The surface covered by this 79-residue minibinder lay mainly near the C-terminus of its target, a DUF2513 domain-containing protein from Staphylococcus xylosus. There, a short exposed strand ran between two helices, with hydrophobic side chains in the middle and basic ones to either side.

Target sequence: MCKGVFYLKLNQDCLRDLMLELEDKLFINTHIYTDEFRTLEIFNKYSDEDVYYSLKQLIKMGLIDGATKNQAATVQPYYIDVYDIEPKGHEFLNNVRDENVWKETKKRISKFASVSIPVLQQVSKAVIQKMAGLS

Starting binder: DDFEELELIIPVGKSGEKVIVIRGPNALIVKVPQEDGTLKITIYVRKEKAEEIIENVINKIEEWLDKLEEEEEEEEEEQ

Predicted starting complex, target first:
């Protein structure tokens, strides 16, 4: 039963919460490696699939610096190294950290089952501009 | 390079659609039905156009979904 790992959907709340926890836990010149990553509080709230998919998307899209390595067709990486948040990642957090901005962002995309990080970035930016009266 | 990849997953339950590729002047749109009955829409757009295009794309998809909901309501009433 080799199903559909490549059909994972981004959980928007998980993505935001993971970025917030990484911001809280990362320091200059520190790395979060495999064993430490697995102790993150994010795992108390979201499934392994949501957390690891969010992690991989954050790395792929350049919001954080890191790497993962998986055996084929597995969700859980056997190797993780996360060590920085990129400027693009900080910009995303600055936009979505505010609960009202995040609520309105989710409302804007509520008819979609999921959207990618670039879509979230553009939608959250538009929400902020609207709230500031710059629409 | 100069392109942004935008991905949106739509909870449309009607299956049987094939992969559809639509090429426009500013974007390439690929629609891929998923095993779980959703539709994955990937849009490759020039980075300088992404901000401009994303609201229009979301609006058009919402309009399409609203029309699908209207069609399903009419079919249920007729049956």
């Amino acid at each position: 039963m080799c199903k559909g790992v490549f059909y994972l959907k981004l959980n928007q709340d998980c993505l935001r919460d993971l970025m917030l926890e990484l911001e809280d836990k990362l320091f200059i010149n520190t790395h979060i490696y495999t064993d430490e990553f697995r102790t993150l509080e994010i795992f108390n709230k979201y499934s392994d699939e949501d957390v690891y998919y969010s992690l991989k998307q954050l790395i792929k899209m350049g919001l954080i610096d890191g790497a993962t390595k998986n055996q084929a067709a597995t969700v859980q990486p056997y190797y993780i190294d996360v060590y920085d948040i990129e400027p693009k990642g900080h910009e995303f957090l600055n936009n979505v950290r505010d609960e009202n901005v995040w609520k309105e962002t989710k409302k804007r995309i509520s008819k979609f089952a999921s959207v990618s990080i670039p879509v979230l970035q553009q939608v959250s930016k538009a929400v902020i501009q609207k709230m500031a009266g710059l629409s | 390079d100069d392109f942004e990849e935008l991905e949106l997953i739509i909870p449309v339950g009607k299956s049987g659609e094939k992969v559809i590729v639509i090429r426009g002047p500013n974007a390439l749109i690929v629609k891929v039905p998923q095993e779980d009955g959703t539709l994955k829409i990937t849009i490759y757009v020039r980075k300088e156009k992404a901000e401009e295009i994303i609201e229009n794309v979301i609006n058009k998809i919402e309009e399409w979904l609203d029309k699908l909901e209207e069609e399903e309501e009419e079919e249920e009433e007729e049956q």

The binder's first strand paired with target A113 to S116, while its helix lay across target F112 and V119 and formed salt bridges with R108, K111 and K125. All structures and binding outcomes here were predicted by computer, and none was measured. Each round mutated the best design so far, called the parent, and was compared with it.

## Round 1: I9V

I9V was expected to leave affinity about the same, so the parent stayed. On the binder's first strand, I9 had touched target K9, A113 and S114. The shorter valine reached only A113 but preserved the backbone hydrogen bonds to A113 and S114, suggesting that strand pairing mattered more here than side-chain reach.

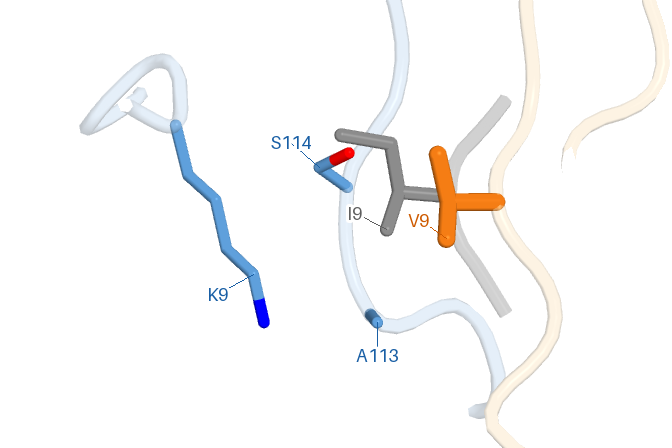
Binder I9V beside target K9, A113 and S114, with the old side chain gray, the new one orange and target residues blue. Here and below, any dashes link polar atoms that lie close in one sampled model; a bond that most other predictions lack is treated as absent in the text.

## Round 2: E51M

E51M was expected to enhance affinity and became the parent. In the binder's helix, glutamate had touched target Q122 and formed a salt bridge with K125. Methionine instead lay along target K125, A126 and Q129, while binder A50 picked up Q122. Exposed salt bridges compete with water, so covering alanine and the aliphatic parts of its neighbors may have been worth more.

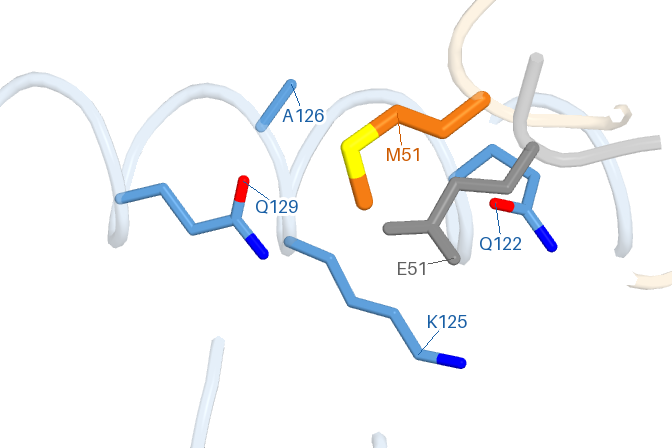
Binder E51M with target Q122, K125, A126 and Q129.

## Round 3: L8D

A large reduction in affinity was expected from L8D, and it was discarded. Leucine had reached from the binder's first strand into the cluster of target F112, V115 and V119. With aspartate, the binder could not be placed reliably. The likely cause was the cost of stripping water from a charged group to bury it among nonpolar side chains.

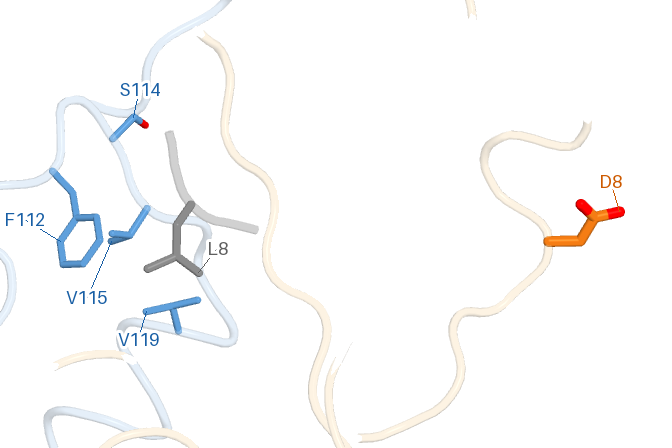
Binder L8D, overlaid on the parent's pose, with target F112, S114, V115 and V119.

## Round 4: D36F/M51F

Together, D36F/M51F were expected to reduce affinity, and neither was kept. Binder loop position 36 switched from target Y7 to target F6. Binder F51 retained methionine's partners and added a backbone hydrogen bond to target Q122, while binder L65 lost target K111. These modest shifts did not clearly explain the decline or show which aromatic ring was responsible.

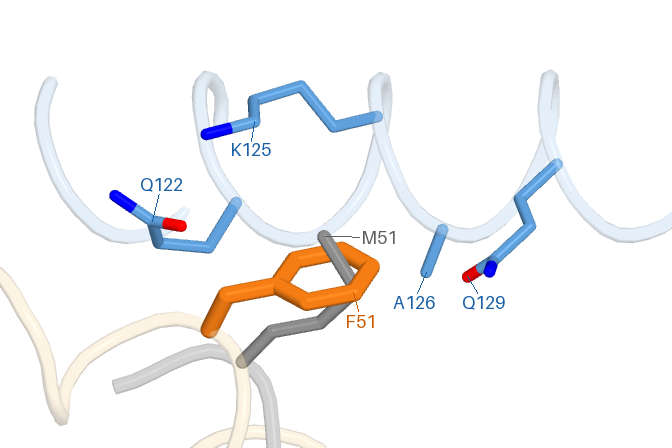
Binder M51F with target Q122, K125, A126 and Q129.

## Round 5: L6K/I54L

L6K/I54L was expected to reduce affinity sharply and was dropped. Binder L6 had covered target P118 and V119 from the strand, and I54 had met V119 from the helix. The variant yielded no dependable binding arrangement. Lysine put a charge by this nonpolar patch and leucine moved a branch point, so either could have spoiled the fit.

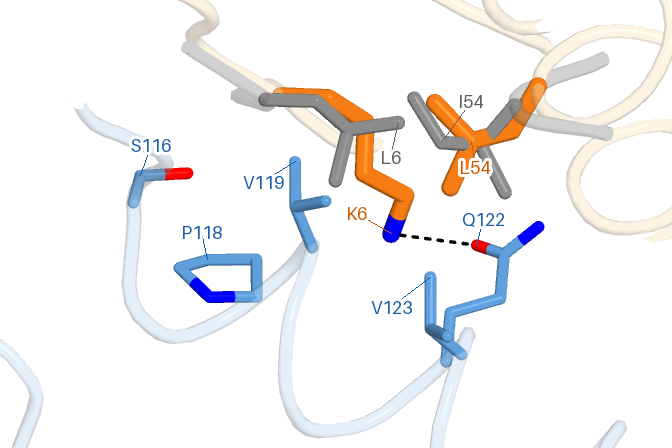
Binder L6K/I54L with target S116, P118, V119, Q122 and V123.

## Round 6: E62R

With E62R, expected affinity was essentially unchanged, and the parent stood. Glutamate in the binder's helix had formed a salt bridge with target R108, whereas arginine hydrogen-bonded to the backbone of target K107. Binder I58 and N59 also lost R108. Tolerance of a charge reversal suggested that this salt bridge was dispensable, or that the new bond compensated.

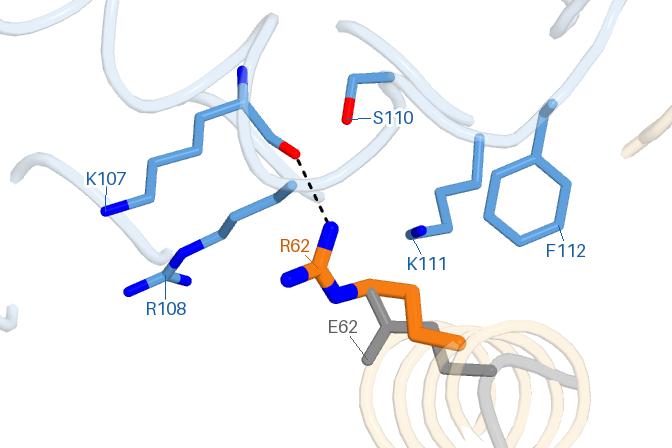
Binder E62R with target K107, R108, K111 and F112.

## Round 7: L8N/I9M

For L8N/I9M, the expectation was greatly reduced affinity, and the pair was rejected. Binder L8 had filled the cluster around target F112, and I9 had paired with the target strand. The variant's position on the target was uncertain. Asparagine's poor match to a nonpolar site would agree with round 3, although methionine, which favors strands less than isoleucine does, may have contributed.

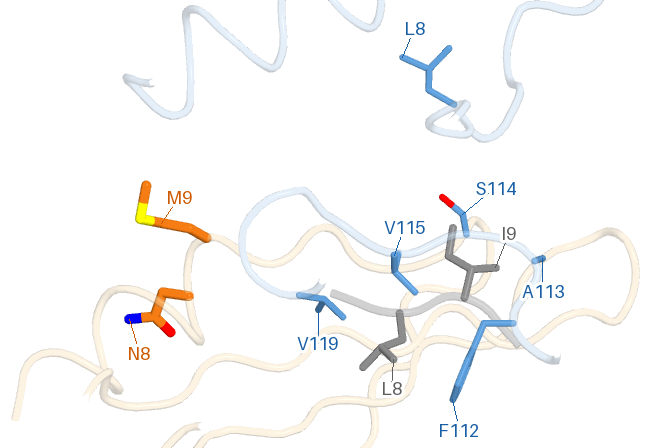
Binder L8N/I9M, overlaid on the parent's pose, with target F112, A113, S114, V115 and V119.

## Round 8: P11I/E62Y

P11I/E62Y was expected to reduce affinity, leaving the parent in place. Binder loop residue P11 had rested against target F112, but isoleucine met A113 instead, and binder I9 lost its side-chain contact there. Binder Y62 exchanged the salt bridge with target R108 for a bond to its backbone and contacts with K111 and F112. Since that bridge had proved expendable, the altered loop or tyrosine's bulk seemed likelier causes.

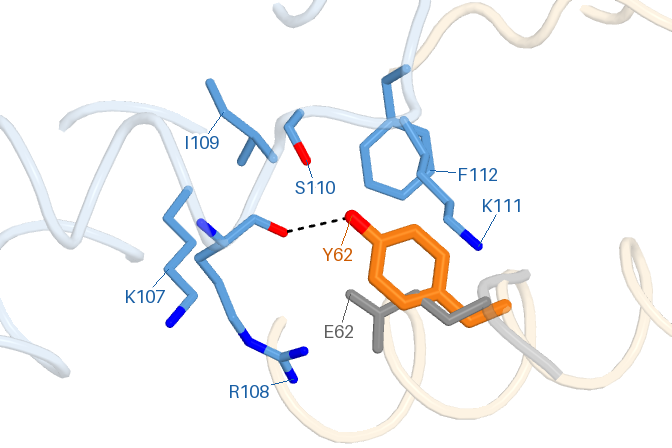
Binder E62Y with target R108, K111 and F112.

## Round 9: E7Y/E55Y

Reduced affinity was the expected result of E7Y/E55Y, which was not carried forward. Binder Y7 kept the strand's bonds to target S116, touched V115 and hydrogen-bonded to target Y53 and the backbone of target L10. In the helix, however, binder Y55 had no lasting partner, where glutamate had engaged target R108 and A126. Binder M51 also lost target A126 and Q129, so losses along the helix may have outweighed the strand's gains.

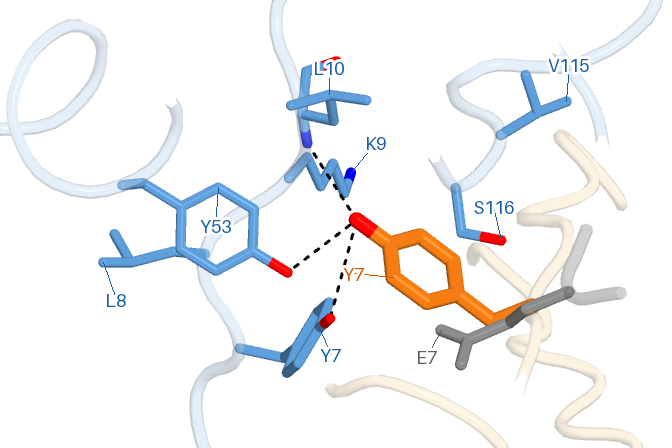
Binder E7Y with target L10, Y53, V115 and S116.

## Round 10: I20A/N59D

I20A/N59D was expected to enhance affinity, and both mutations entered the parent. Binder position 20, on the second strand, made no persistent contact with the target in either form. In the helix, D59 turned asparagine's hydrogen bond with target R108 into a salt bridge, and binder E55 gained a backbone hydrogen bond to R108. Adding a complementary charge at the same size was a plausible benefit, though an indirect effect of I20A could not be excluded.

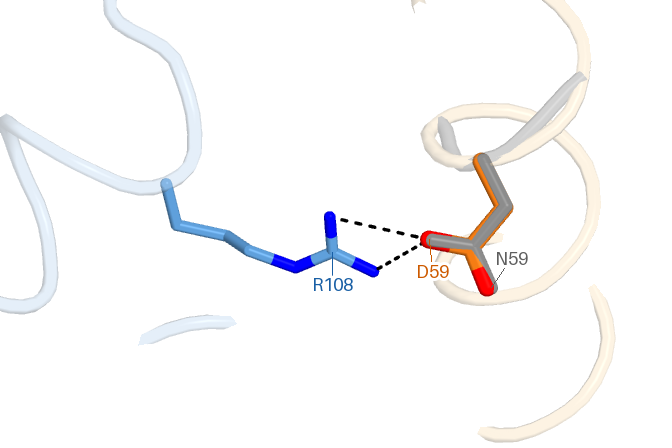
Binder N59D with target R108.

## Round 11: I9V

Applied to the current parent, I9V was expected to make little difference to affinity and was not adopted. Valine gave up side-chain contact with target S114 but held A113 and the backbone bonds to both. As in round 1, a smaller β-branched residue appeared sufficient to maintain the strand pairing.

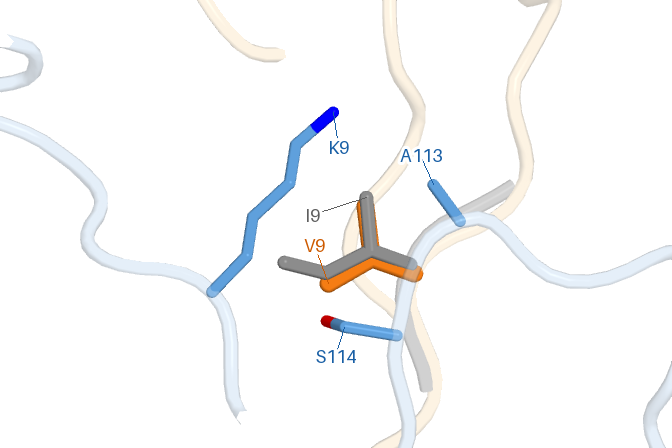
Binder I9V with target K9, A113 and S114.

## Round 12: L6G/A50H

Affinity was expected to fall steeply with L6G/A50H, so the parent was retained. Binder G6 only grazed target S116, P118 and V119, where leucine had covered the latter two. In the binder's helix, H50 kept alanine's contact with target Q122 and added P118. Glycine removes nonpolar surface and loosens strands, which could explain the result, but histidine may have shared the blame.

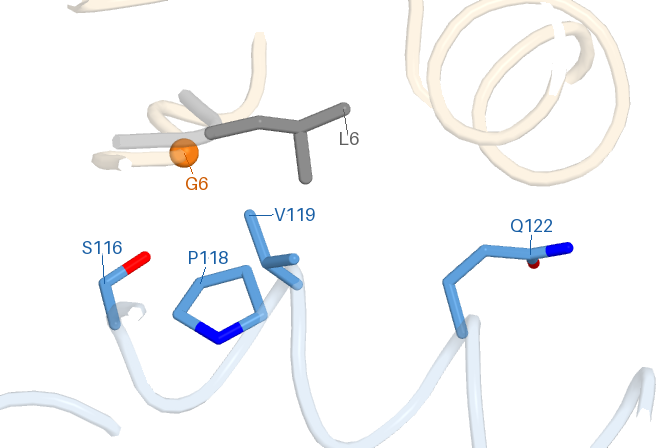
Binder L6G with target S116, P118, V119 and Q122.

## Round 13: A50T/I61M

A50T/I61M was set aside, with a large reduction in affinity expected. Both helix positions kept their partners, binder T50 meeting target Q122 and M61 meeting F112. Elsewhere, binder M51 lost target K125 and Q129, and binder E55 lost its backbone bond to target R108. The helix may have shifted, but contacts at the mutated sites did not explain so large a drop.

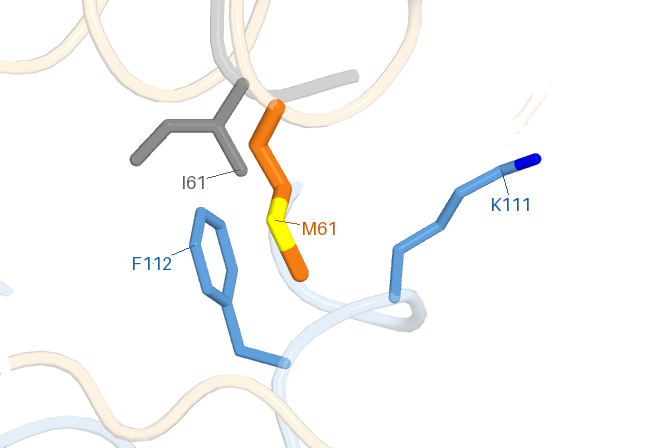
Binder I61M with target K111 and F112.

## Round 14: L6E/E55D

The pair L6E/E55D was expected to reduce affinity severely and went no further. Binder L6 had shielded target P118 and V119, and E55 had spanned target R108 and A126. No trustworthy complex emerged for the variant. As in round 5, a charge at position 6 was a likely problem, though the shorter, less helix-friendly aspartate was another.

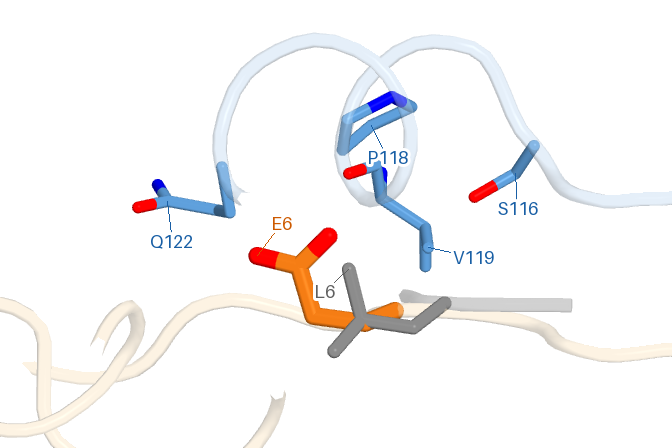
Binder L6E with target S116, P118, V119 and Q122.

## Round 15: L6H/M51Q

L6H/M51Q was expected to reduce affinity and was not kept. Binder H6 still touched target P118 and V119 and also reached Q122. Binder Q51 replaced methionine's nonpolar contacts with a hydrogen bond to target Q129 and a backbone bond to Q122, while binder I54 lost target V119. Both mutations increased polarity, and the new bonds apparently did not repay the lost hydrophobic coverage.

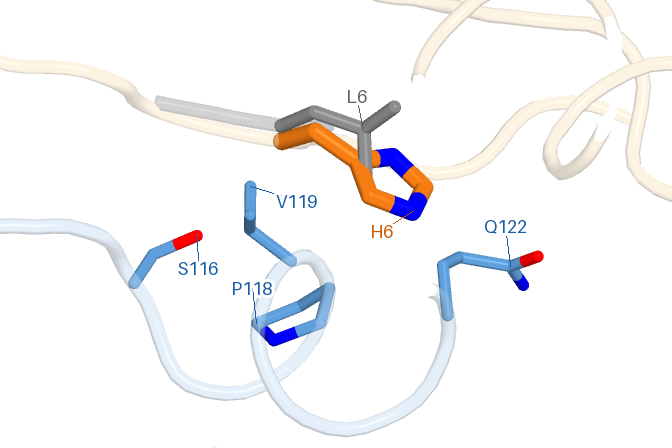
Binder L6H with target S116, P118, V119 and Q122.

## Round 16: I58S/E69D

Much reduced affinity was expected for I58S/E69D, and the parent remained. In the binder's helix, I58 had lain against target R108 and F112. Serine still touched F112 and hydrogen-bonded to K111, but offered far less nonpolar surface. Binder D69 no longer made glutamate's salt bridge with target K111, and M51 lost target K125 and Q129. Either shortened side chain could have unsettled the helix.

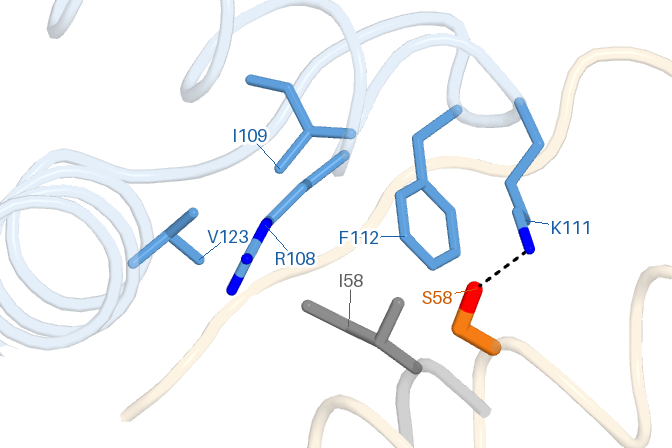
Binder I58S with target R108, I109, K111, F112 and V123.

## Round 17: S15E/E55M

S15E/E55M was expected to enhance affinity and became the new parent. Binder loop position 15 had no consistent target partner before or after. Binder M55 surrendered glutamate's bonds to target R108, kept A126 and gained V123, while binder I54 regained target Q122. With binder D59 and E62 still pairing with R108, a flexible nonpolar chain may have served better here, although the two mutations were not tested separately.

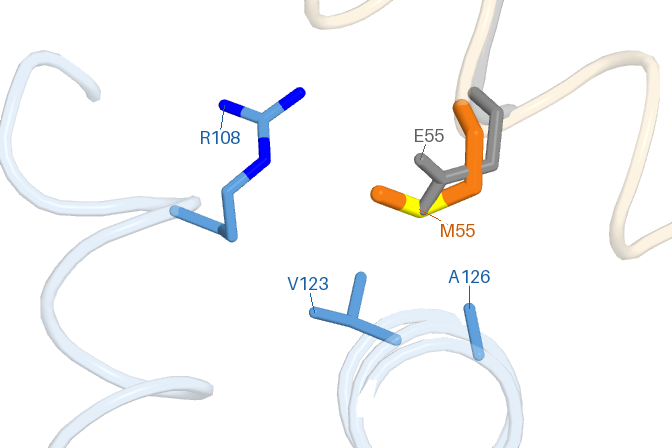
Binder E55M with target R108, V123 and A126.

## Round 18: K40R

No appreciable change in affinity was expected from K40R, so it was not taken up. On the binder's fourth strand, neither lysine nor arginine engaged the target consistently. The neutral result was reasonable for a swap that preserved charge outside the main interface.

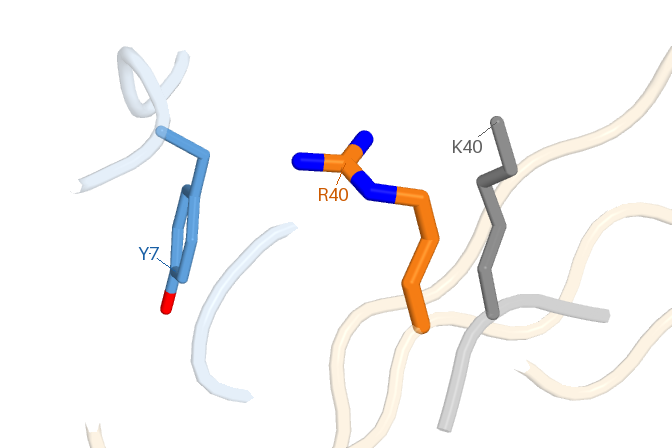
Binder K40R with target Y7.

## What the target favored

The best design was the round 17 variant, carrying S15E, I20A, E51M, E55M and N59D. It was expected to enhance affinity greatly over the starting binder, and its interface was predicted with confidence.

Final binder: DDFEELELIIPVGKEGEKVAVIRGPNALIVKVPQEDGTLKITIYVRKEKAMEIIMNVIDKIEEWLDKLEEEEEEEEEEQ

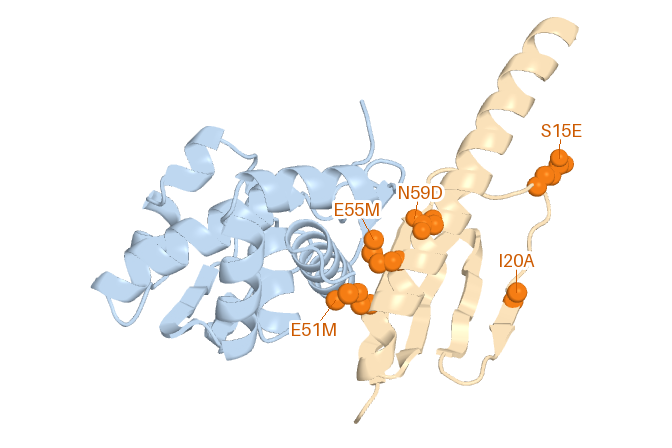
The final complex, with the target pale blue, the binder pale orange and side chains that differ from the start as orange spheres.

The predictions favored a paired strand beside a hydrophobic core. Binder positions 7 and 9 supplied backbone bonds to target A113, S114 and S116, with isoleucine or valine equally suitable at 9. Binder L6, L8 and I54 covered the patch of target V115, P118 and V119, while L8, I10, P11, I58 and I61 surrounded target F112.

Along the binder's helix, the predictions favored methionine at 51 and, less directly, at 55, together covering target V123, K125, A126 and Q129. Acidic binder residues suited the basic rim, with D59 and E62 facing target R108 and D66 and E69 facing K111, although position 62 also accepted arginine.

The clearest thing to avoid was charge at binder position 8. Variants with polar residues at 6, 8 or 58, glycine at 6, aromatic rings at 51, 55 or 62, or replacements for A50 also had lower predicted affinity, though each carried another mutation. Overall, the predictions favored an intact nonpolar center, flexible hydrophobic side chains extending it, and salt bridges at its edge.